Interviewer: The target is a peptidyl-prolyl cis-trans isomerase from Actinomycetes.

Target sequence: MENMNVSGEFGRKPTLEFTDSTPSDELLVEVLHEGDGQVVEPGDTIHCHYLGQVWDGNVFDNSYDRGAPLSFQIGVGMVIPGWDEGLVGKRVGDRVLLSIPAELGYGERGVPQAGIPGGATLVFVTDILGVN

Starting nanobody: EVQLVESGGGVVQPGGSLRLSCAASGFTSGGYLNYWYRQAAGIERELIATIITEDNTEYVDSVKGRFTISRDNSENTMYLQMNSLRAEDTGLYYCARRLSLLLRYYYWGQGTLVTVSS

The two are predicted to dock like this:
């Protein structure tokens, strides 16, 4: 993805570095590591490790330090829209880079108490570990 | 199965204190954001206190300086220390947990009743 770099291997906590403070205003999706597993379909329960970071800002959450993947139903509105749109159609074993504009994330309100200002573009690195 | 169970409610006089507990079970790790809500009769449930993973706390103005949210080292139990209680604090108190900012779903306890009356 332009204007940023991701370090680290699938399954391990990544580090993100930004070369520009100006993100895209659109959802950008890039597969950093291709898996060969089952394709993720709407309604599937998937298991992910992830790191979420404000564009050129703070890491606000990650599952790697918590030691447990997040499990949830994809494509049905249980997560922020940028995840539903970005992860459906990906495969188990993919490492997916998501740049999520505010309208597909936390909107104009943000989550200030978690360090996410209103209007923030979010960057996620998501490892799809499994599907049930 | 995941479960939140509140305890510590009861009857107390104005100016008194209570400490509510929220026991969490079935979670693989501590909750990311943890909340206390309260609900008086005929009113919508009101968020009153928040604590996040880094012990960052926020309170609604009506309880600032009187209530303190906290959690234990294991993150299995969350507390609400309530001091200088007033009649308007009467209500059903709920704990809630959100495992990740990504999830729109909250886990809820069943509530514990607090009654402040002379």
């Amino acid at each position: 993805m332009e204007n940023m770099n991701v370090s680290g291997e699938f399954g391990r906590k990544p580090t993100l570095e930004f070369t520009d403070s100006t993100p895209s205003d659109e959802l950008l999706v890039e597969v950093l590591h291709e898996g060969d597993g089952q394709v993720v379909e709407p309604g599937d329960t998937i298991h992910c490790h992830y790191l979420g970071q404000v564009w050129d800002g703070n890491v606000f959450d990650n599952s790697y330090d918590r030691g447990a993947p997040l499990s949830f139903q994809i494509g049905v509105g249980m997560v922020i829209p940028g995840w539903d749109e970005g992860l459906v159609g990906k495969r188990v074993g993919d490492r997916v880079l998501l740049s999520i504009p505010a309208e597909l994330g936390y909107g104009e309100r943000g989550v200030p108490q978690a360090g996410i200002p209103g209007g923030a573009t979010l960057v996620f690195v998501t490892d799809i570990l499994g599907v049930n | 199965e995941v479960q939140l169970v509140e305890s510590g409610g009861g009857v107390v006089q104005p100016g008194g204190s209570l400490r509510l507990s929220c026991a969490a079970s079935g979670f693989t790790s501590g909750g990311y954001l943890n909340y206390w809500y309260r609900q008086a009769a005929g009113i919508e449930r009101e968020l009153i206190a928040t604590i996040i993973t880094e012990d960052n706390t926020e309170y609604v103005d009506s309880v600032k300086g009187r209530f303190t949210i906290s959690r234990d080292n294991s993150e299995n139990t969350m507390y609400l220390q309530m001091n200088s209680l007033r009649a308007e604090d009467t209500g059903l108190y709920y704990c809630a947990r959100r495992l990740s900012l990504l999830l729109r779903y909250y886990y809820w306890g069943q509530g514990t009743l607090v009654t402040v009356s002379s």

Designer: Every structure and outcome here is computed, and none is confirmed by experiment.

Interviewer: The first trial is Y32F, numbering sequentially along each chain. The binder's Tyr32, in CDR1, has no steady target contact. Would Y32F make the binder better?

Designer: Probably not; predicted binding looks unchanged. Phenylalanine makes no steady contact either, so the hydroxyl seems to matter little. The starting design stays as the reference.

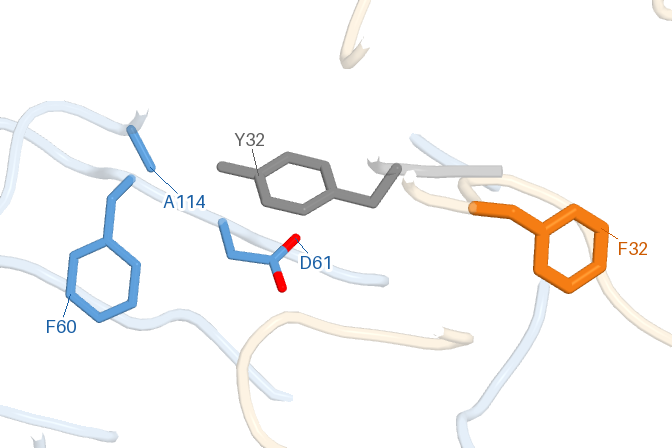
Y32F, with the old side chain gray, the new one orange, and target residues Phe60, Asp61 and Ala114 blue. Dashes in these pictures mark polar contacts in a single prediction; the text goes by what most predictions agree on, which may be fewer bonds.

Interviewer: In CDR2, Ile52 grazes target Gln113 and Ala114. In CDR3, Leu101 rests against target Phe60 and Tyr106, its backbone hydrogen-bonded to the latter. True or false: I52Y+L101I would favor binding.

Designer: True, as predicted, and this becomes the reference. Tyr52 lies against target Val111 and Gln113, while Ile101 keeps leucine's contacts and adds Val111. Binder Leu102 loses target Leu70. Fuller packing around Val111 may explain the gain, but neither edit can take sole credit.

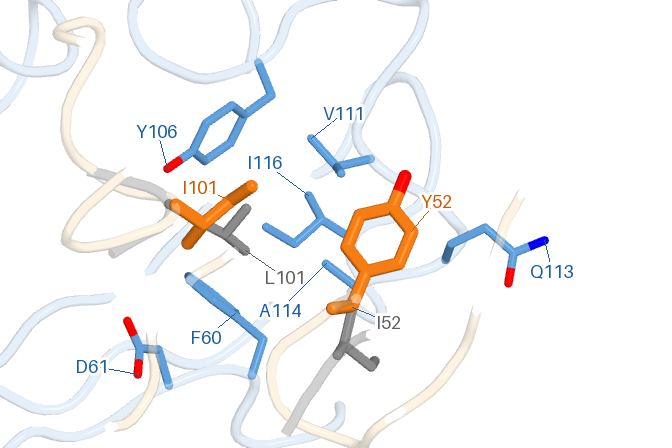
I52Y+L101I among target Phe60, Tyr106, Val111, Gln113 and Ala114.

Interviewer: Leu103 in CDR3 sits against target Leu70 and Phe72. Would the L103N variant bind better or worse than the reference?

Designer: Far worse, by prediction. No reliable bound arrangement emerges. A polar amide probably gives up water without finding partners on this hydrophobic patch.

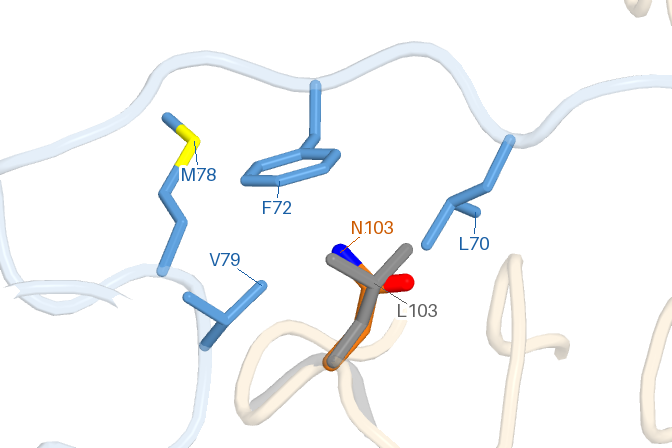
L103N beside target Leu70, Phe72, Met78 and Val79.

Interviewer: In CDR3, Leu99 brushes target Leu70. Leu102 nestles among target Ile80, Trp83 and Phe124, its backbone hydrogen-bonded to target Ile80 and Tyr106. Does L99W+L102D retain, exceed or fall short of the reference's binding?

Designer: It is predicted to fall far short, and the binder cannot be placed with confidence. Burying aspartate's charge in a hydrophobic pocket is a likely cause, though the bulky tryptophan may contribute.

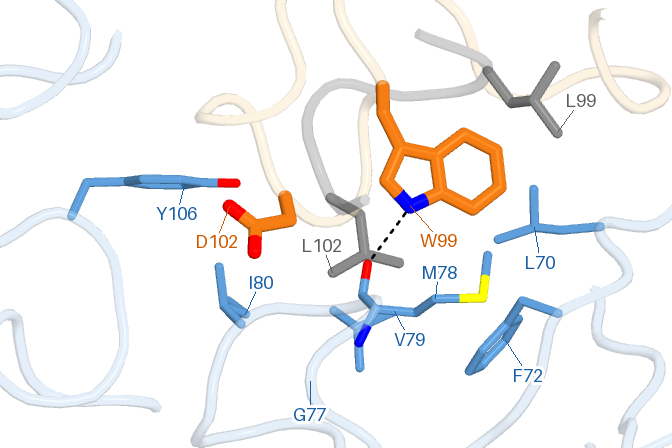
L99W+L102D with target Leu70, Phe72, Val79, Ile80 and Tyr106.

Interviewer: Binder Tyr52 touches target Val111 and Gln113. Arg104 in CDR3 lies along target Met78, Val79 and Pro81, pairing backbones with Met78. Would Y52I+R104G make the binder better?

Designer: Probably not; modelled binding looks worse. Ile52 only skims target Phe60 and Ala114, and Gly104 has no steady contact. The binder shifts, bringing its Leu47 and Thr53 onto the target but losing hydrogen bonds to target Ile80 and Gln113 and packing against Phe72. Lost aromatic packing or a floppier CDR3 could be responsible.

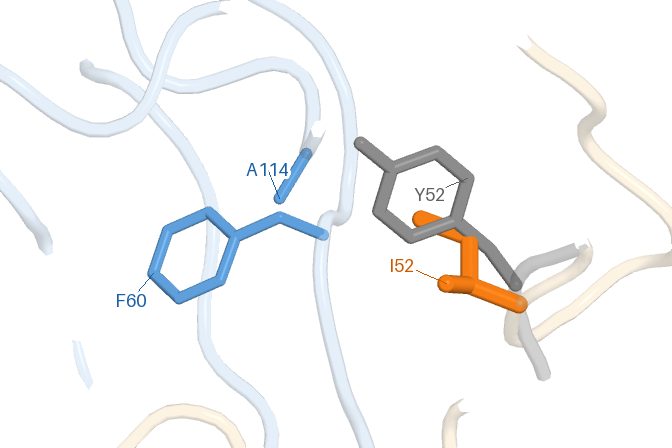
Y52I near target Phe60 and Ala114, with the old binder laid onto the new pose.

Interviewer: R104Y alone replaces that same arginine along target Met78, Val79 and Pro81. True or false: it would favor binding.

Designer: False; it is expected to disfavor binding. Tyr104 keeps the backbone pairing and trades target Pro81 for Ile80. Binder Tyr105 gains contact with target Met78, but binder Asn56 loses its hydrogen bond to target Gln113. A rigid ring may seat the binder less comfortably than flexible arginine.

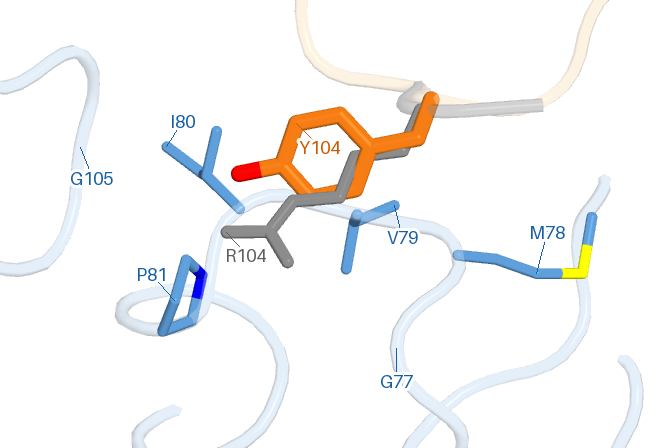
R104Y alongside target Gly77, Met78, Val79, Ile80 and Pro81.

Interviewer: Glu54 in CDR2 makes no lasting target contact. Would the E54N variant bind better or worse?

Designer: Better than the reference in the prediction, so E54N is carried forward. Asn54 hydrogen-bonds to the backbone of target Gln113, and binder Asn56 gains a bond to that residue's side chain. The likely advantage is that an amide can donate a hydrogen bond, which charged glutamate cannot.

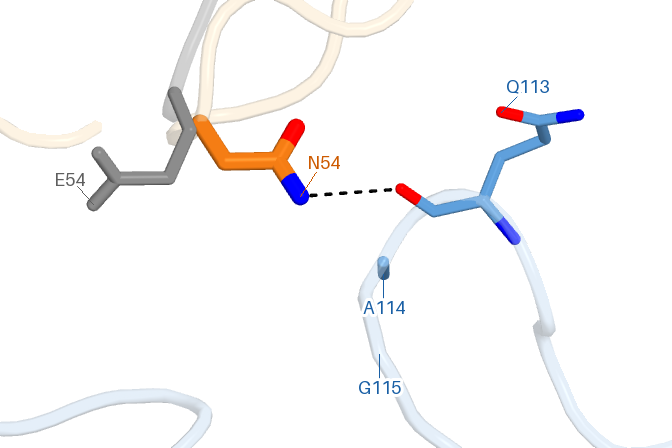
E54N beside target Gln113, Ala114 and Gly115.

Interviewer: Asn56, also in CDR2, rests on target Gln113 and bonds to its backbone and side chain. Does N56Y retain, exceed or fall short of the new reference's binding?

Designer: Its computed binding falls short. Tyr56 still touches Gln113 but without the hydrogen bonds, and binder Tyr52 loses target Val111. Packing alone apparently cannot replace the small amide's polar fit.

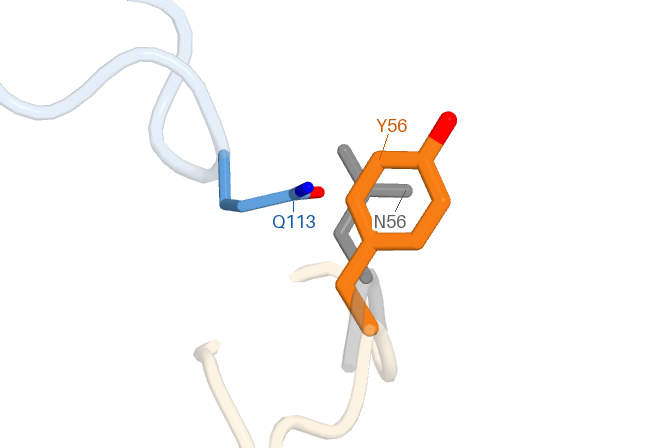
N56Y next to target Gln113.

Interviewer: Ser100 in CDR3 hydrogen-bonds to target Tyr50 and Asp61 and touches Leu70. Would S100M make the binder better?

Designer: Probably not; the prediction looks far worse, with no dependable pose. Methionine lacks the hydroxyl for those bonds and is probably too long for this polar niche.

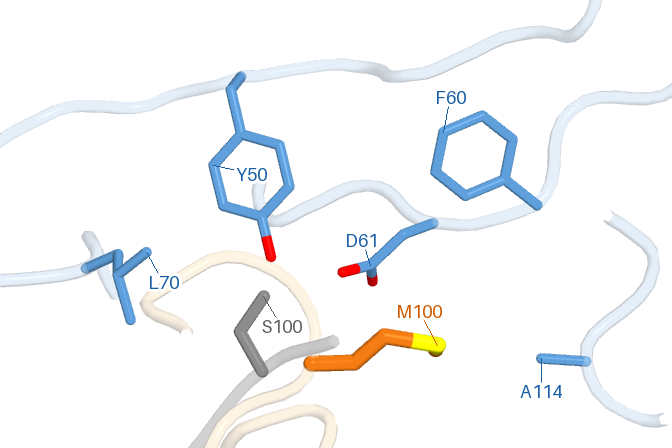
S100M laid onto the earlier design's pose, near target Tyr50, Phe60, Asp61 and Leu70.

Interviewer: Thr28 in CDR1 grazes target Ala68. Binder Leu102 contacts target Tyr50, Ile80, Trp83 and Phe124, pairing backbones with Ile80. True or false: T28D+L102F would favor binding.

Designer: False; predicted binding weakens. Asp28 settles against Ala68, and Phe102 adds target Leu70, Val79 and a backbone bond to Tyr106. However, binder Ser100 loses target Leu70, and binder Asn56 loses its bond to the target's Gln113 side chain. The ring may crowd the pocket, although the new charge could also matter.

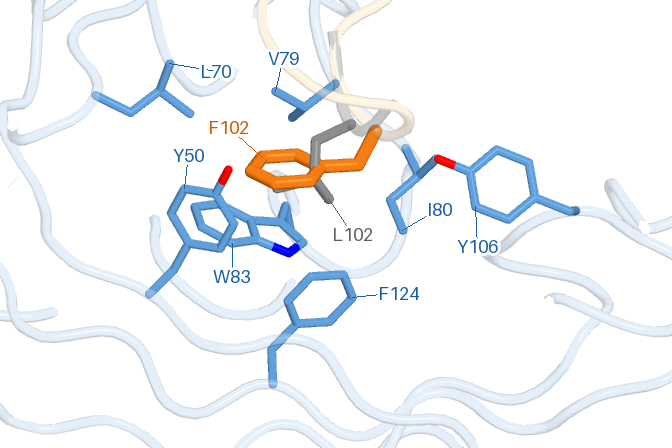
L102F among target Tyr50, Leu70, Ile80, Trp83 and Phe124.

Interviewer: Tyr105 in CDR3 only just reaches target Met78. Would the Y105H variant bind better or worse?

Designer: Better, as modelled, and it becomes the reference. His105 makes fuller contact with Met78, perhaps because the smaller ring fits more easily beside that side chain.

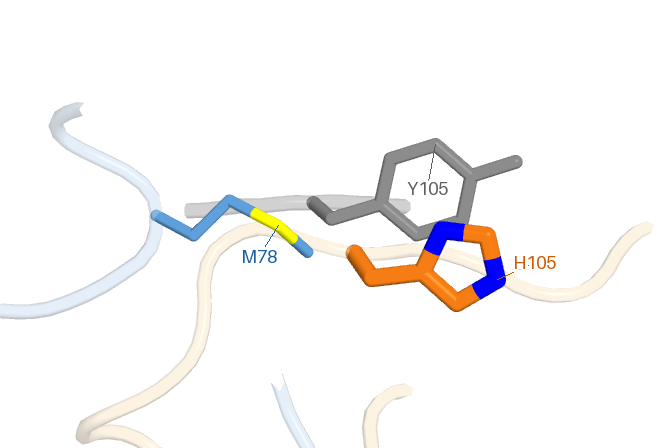
Y105H beside target Met78.

Interviewer: Gly31 in CDR1 brushes target Arg66. Binder Leu102 now contacts target Val79, Ile80, Trp83 and Phe124, with a backbone bond to target Tyr106. Does G31Y+L102W retain, exceed or fall short of the reference's binding?

Designer: It falls far short in the prediction. Tyr31's backbone bonds to Arg66, while Trp102 adds target Tyr50, Leu70 and Phe72 and pairs backbones with Ile80. Binder Ser100 again loses target Leu70. The added contacts do not explain the drop; an overfilled pocket might, though G31Y's share is unknown.

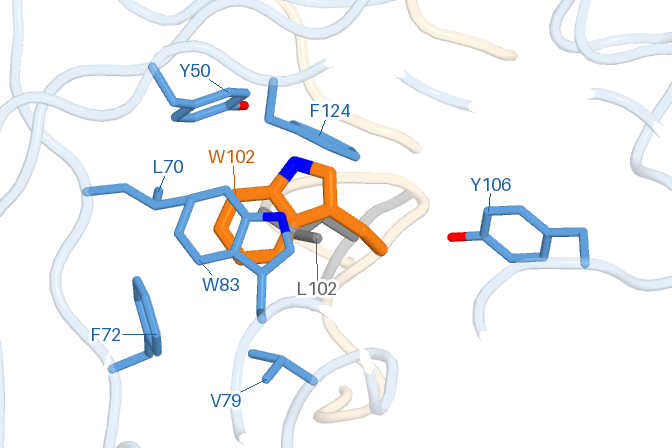
L102W among target Tyr50, Leu70, Phe72, Trp83 and Phe124.

Interviewer: L102Y changes only that leucine, held among target Val79, Ile80, Trp83 and Phe124. Would it make the binder better?

Designer: Probably not; computed binding looks far worse. Tyr102 keeps Trp83 and Phe124, reaches target Tyr50 and Phe60, and hydrogen-bonds to target Asp61. Meanwhile, binder Ser100 loses its bond to Tyr50 and its contact with target Leu70. Every aromatic tried at 102 comes with a loss at Ser100, suggesting that rings here disturb that neighbor.

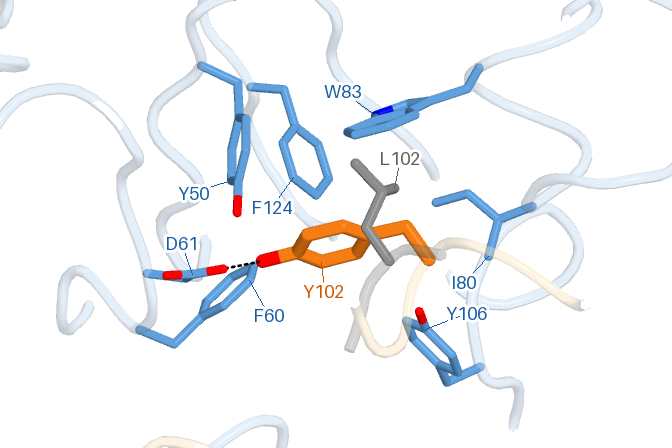
L102Y among target Tyr50, Phe60, Asp61, Trp83 and Phe124.

Interviewer: Binder Leu99 now leans on target Leu70. Binder Arg104 touches target Met78 and bonds to the backbones of Gly77 and Met78. True or false: L99D+R104W would favor binding.

Designer: False; it is predicted to disfavor binding. Asp99 merely skims target Arg66 and Leu70. Trp104 spreads over target Met78, Val79, Ile80 and Tyr106, exchanging the Gly77 bond for one to Val79's backbone. Binder Asn56 and Leu102 lose some packing. Either a charge beside Leu70 or another ring at 104 could be the cost.

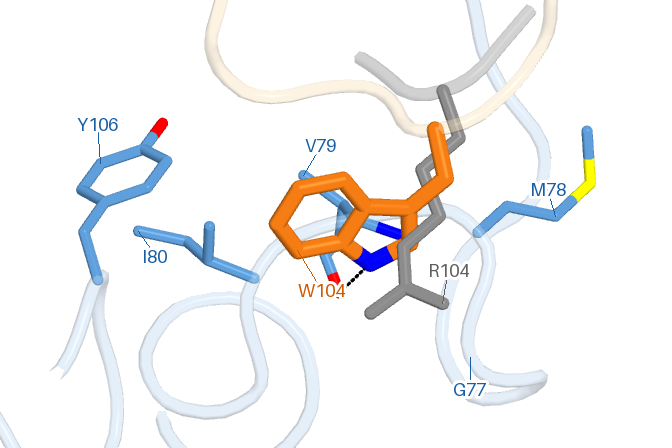
R104W alongside target Gly77, Met78, Val79, Ile80 and Tyr106.

Interviewer: Binder Asn56 hydrogen-bonds to target Gln113. Binder Ile101 contacts target Phe60, Tyr106 and Val111, its backbone bonded to Tyr106. Would the N56H+I101M variant bind better or worse?

Designer: Far worse than the reference, by prediction. His56 touches Gln113 without hydrogen bonds, and Met101 gains target Ala114 but loses Tyr106 entirely. Binder Ser100 also loses its bond to target Asp61. New bonds from binder Gly30 and Glu58 apparently cannot compensate, and the edits' effects cannot be separated.

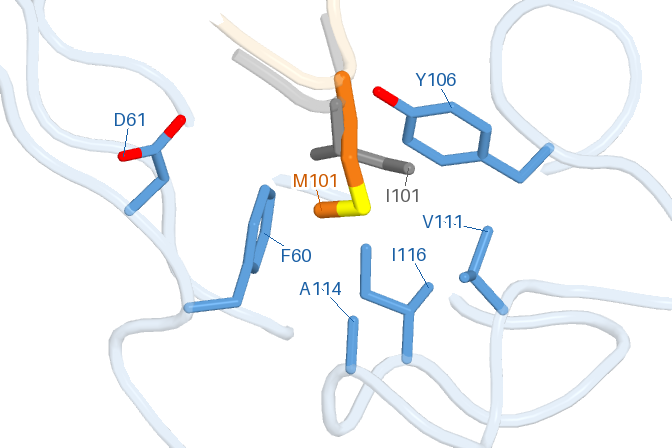
I101M among target Phe60, Tyr106, Val111 and Ala114.

Interviewer: Which design comes out best overall?

Designer: The one carrying I52Y+E54N+L101I+Y105H. It is predicted to bind far better than the start, with a confidently modelled interface.

Final sequence: EVQLVESGGGVVQPGGSLRLSCAASGFTSGGYLNYWYRQAAGIERELIATIYTNDNTEYVDSVKGRFTISRDNSENTMYLQMNSLRAEDTGLYYCARRLSILLRHYYWGQGTLVTVSS

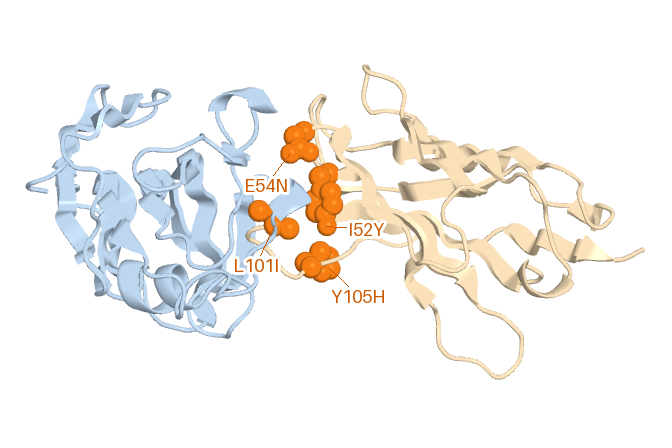
The final complex, with the target pale blue, the binder pale orange and side chains that differ from the start as orange spheres.

Interviewer: What does this target want from a binder?

Designer: The predictions favor a closely fitted CDR3. It needs a small hydroxyl at 100 for target Tyr50 and Asp61, leucine at 102 for the pocket of target Ile80, Trp83 and Phe124, and a hydrophobic side chain at 103 for target Leu70 and Phe72. Arginine at 104 and histidine at 105 suit the edge around target Met78. In CDR2, small amides at 54 and 56 hydrogen-bond to target Gln113, while binder Tyr52 and Ile101 are favored as a pair around target Val111.

The predictions disfavor bulk at 100, a polar residue at 103, and rings at 56, 102 or 104. Aspartate at 99 or 102 also looks unfavorable, though it appears only in paired edits. Larger side chains often touch more of this target yet fare worse, probably because they unsettle interactions already in place.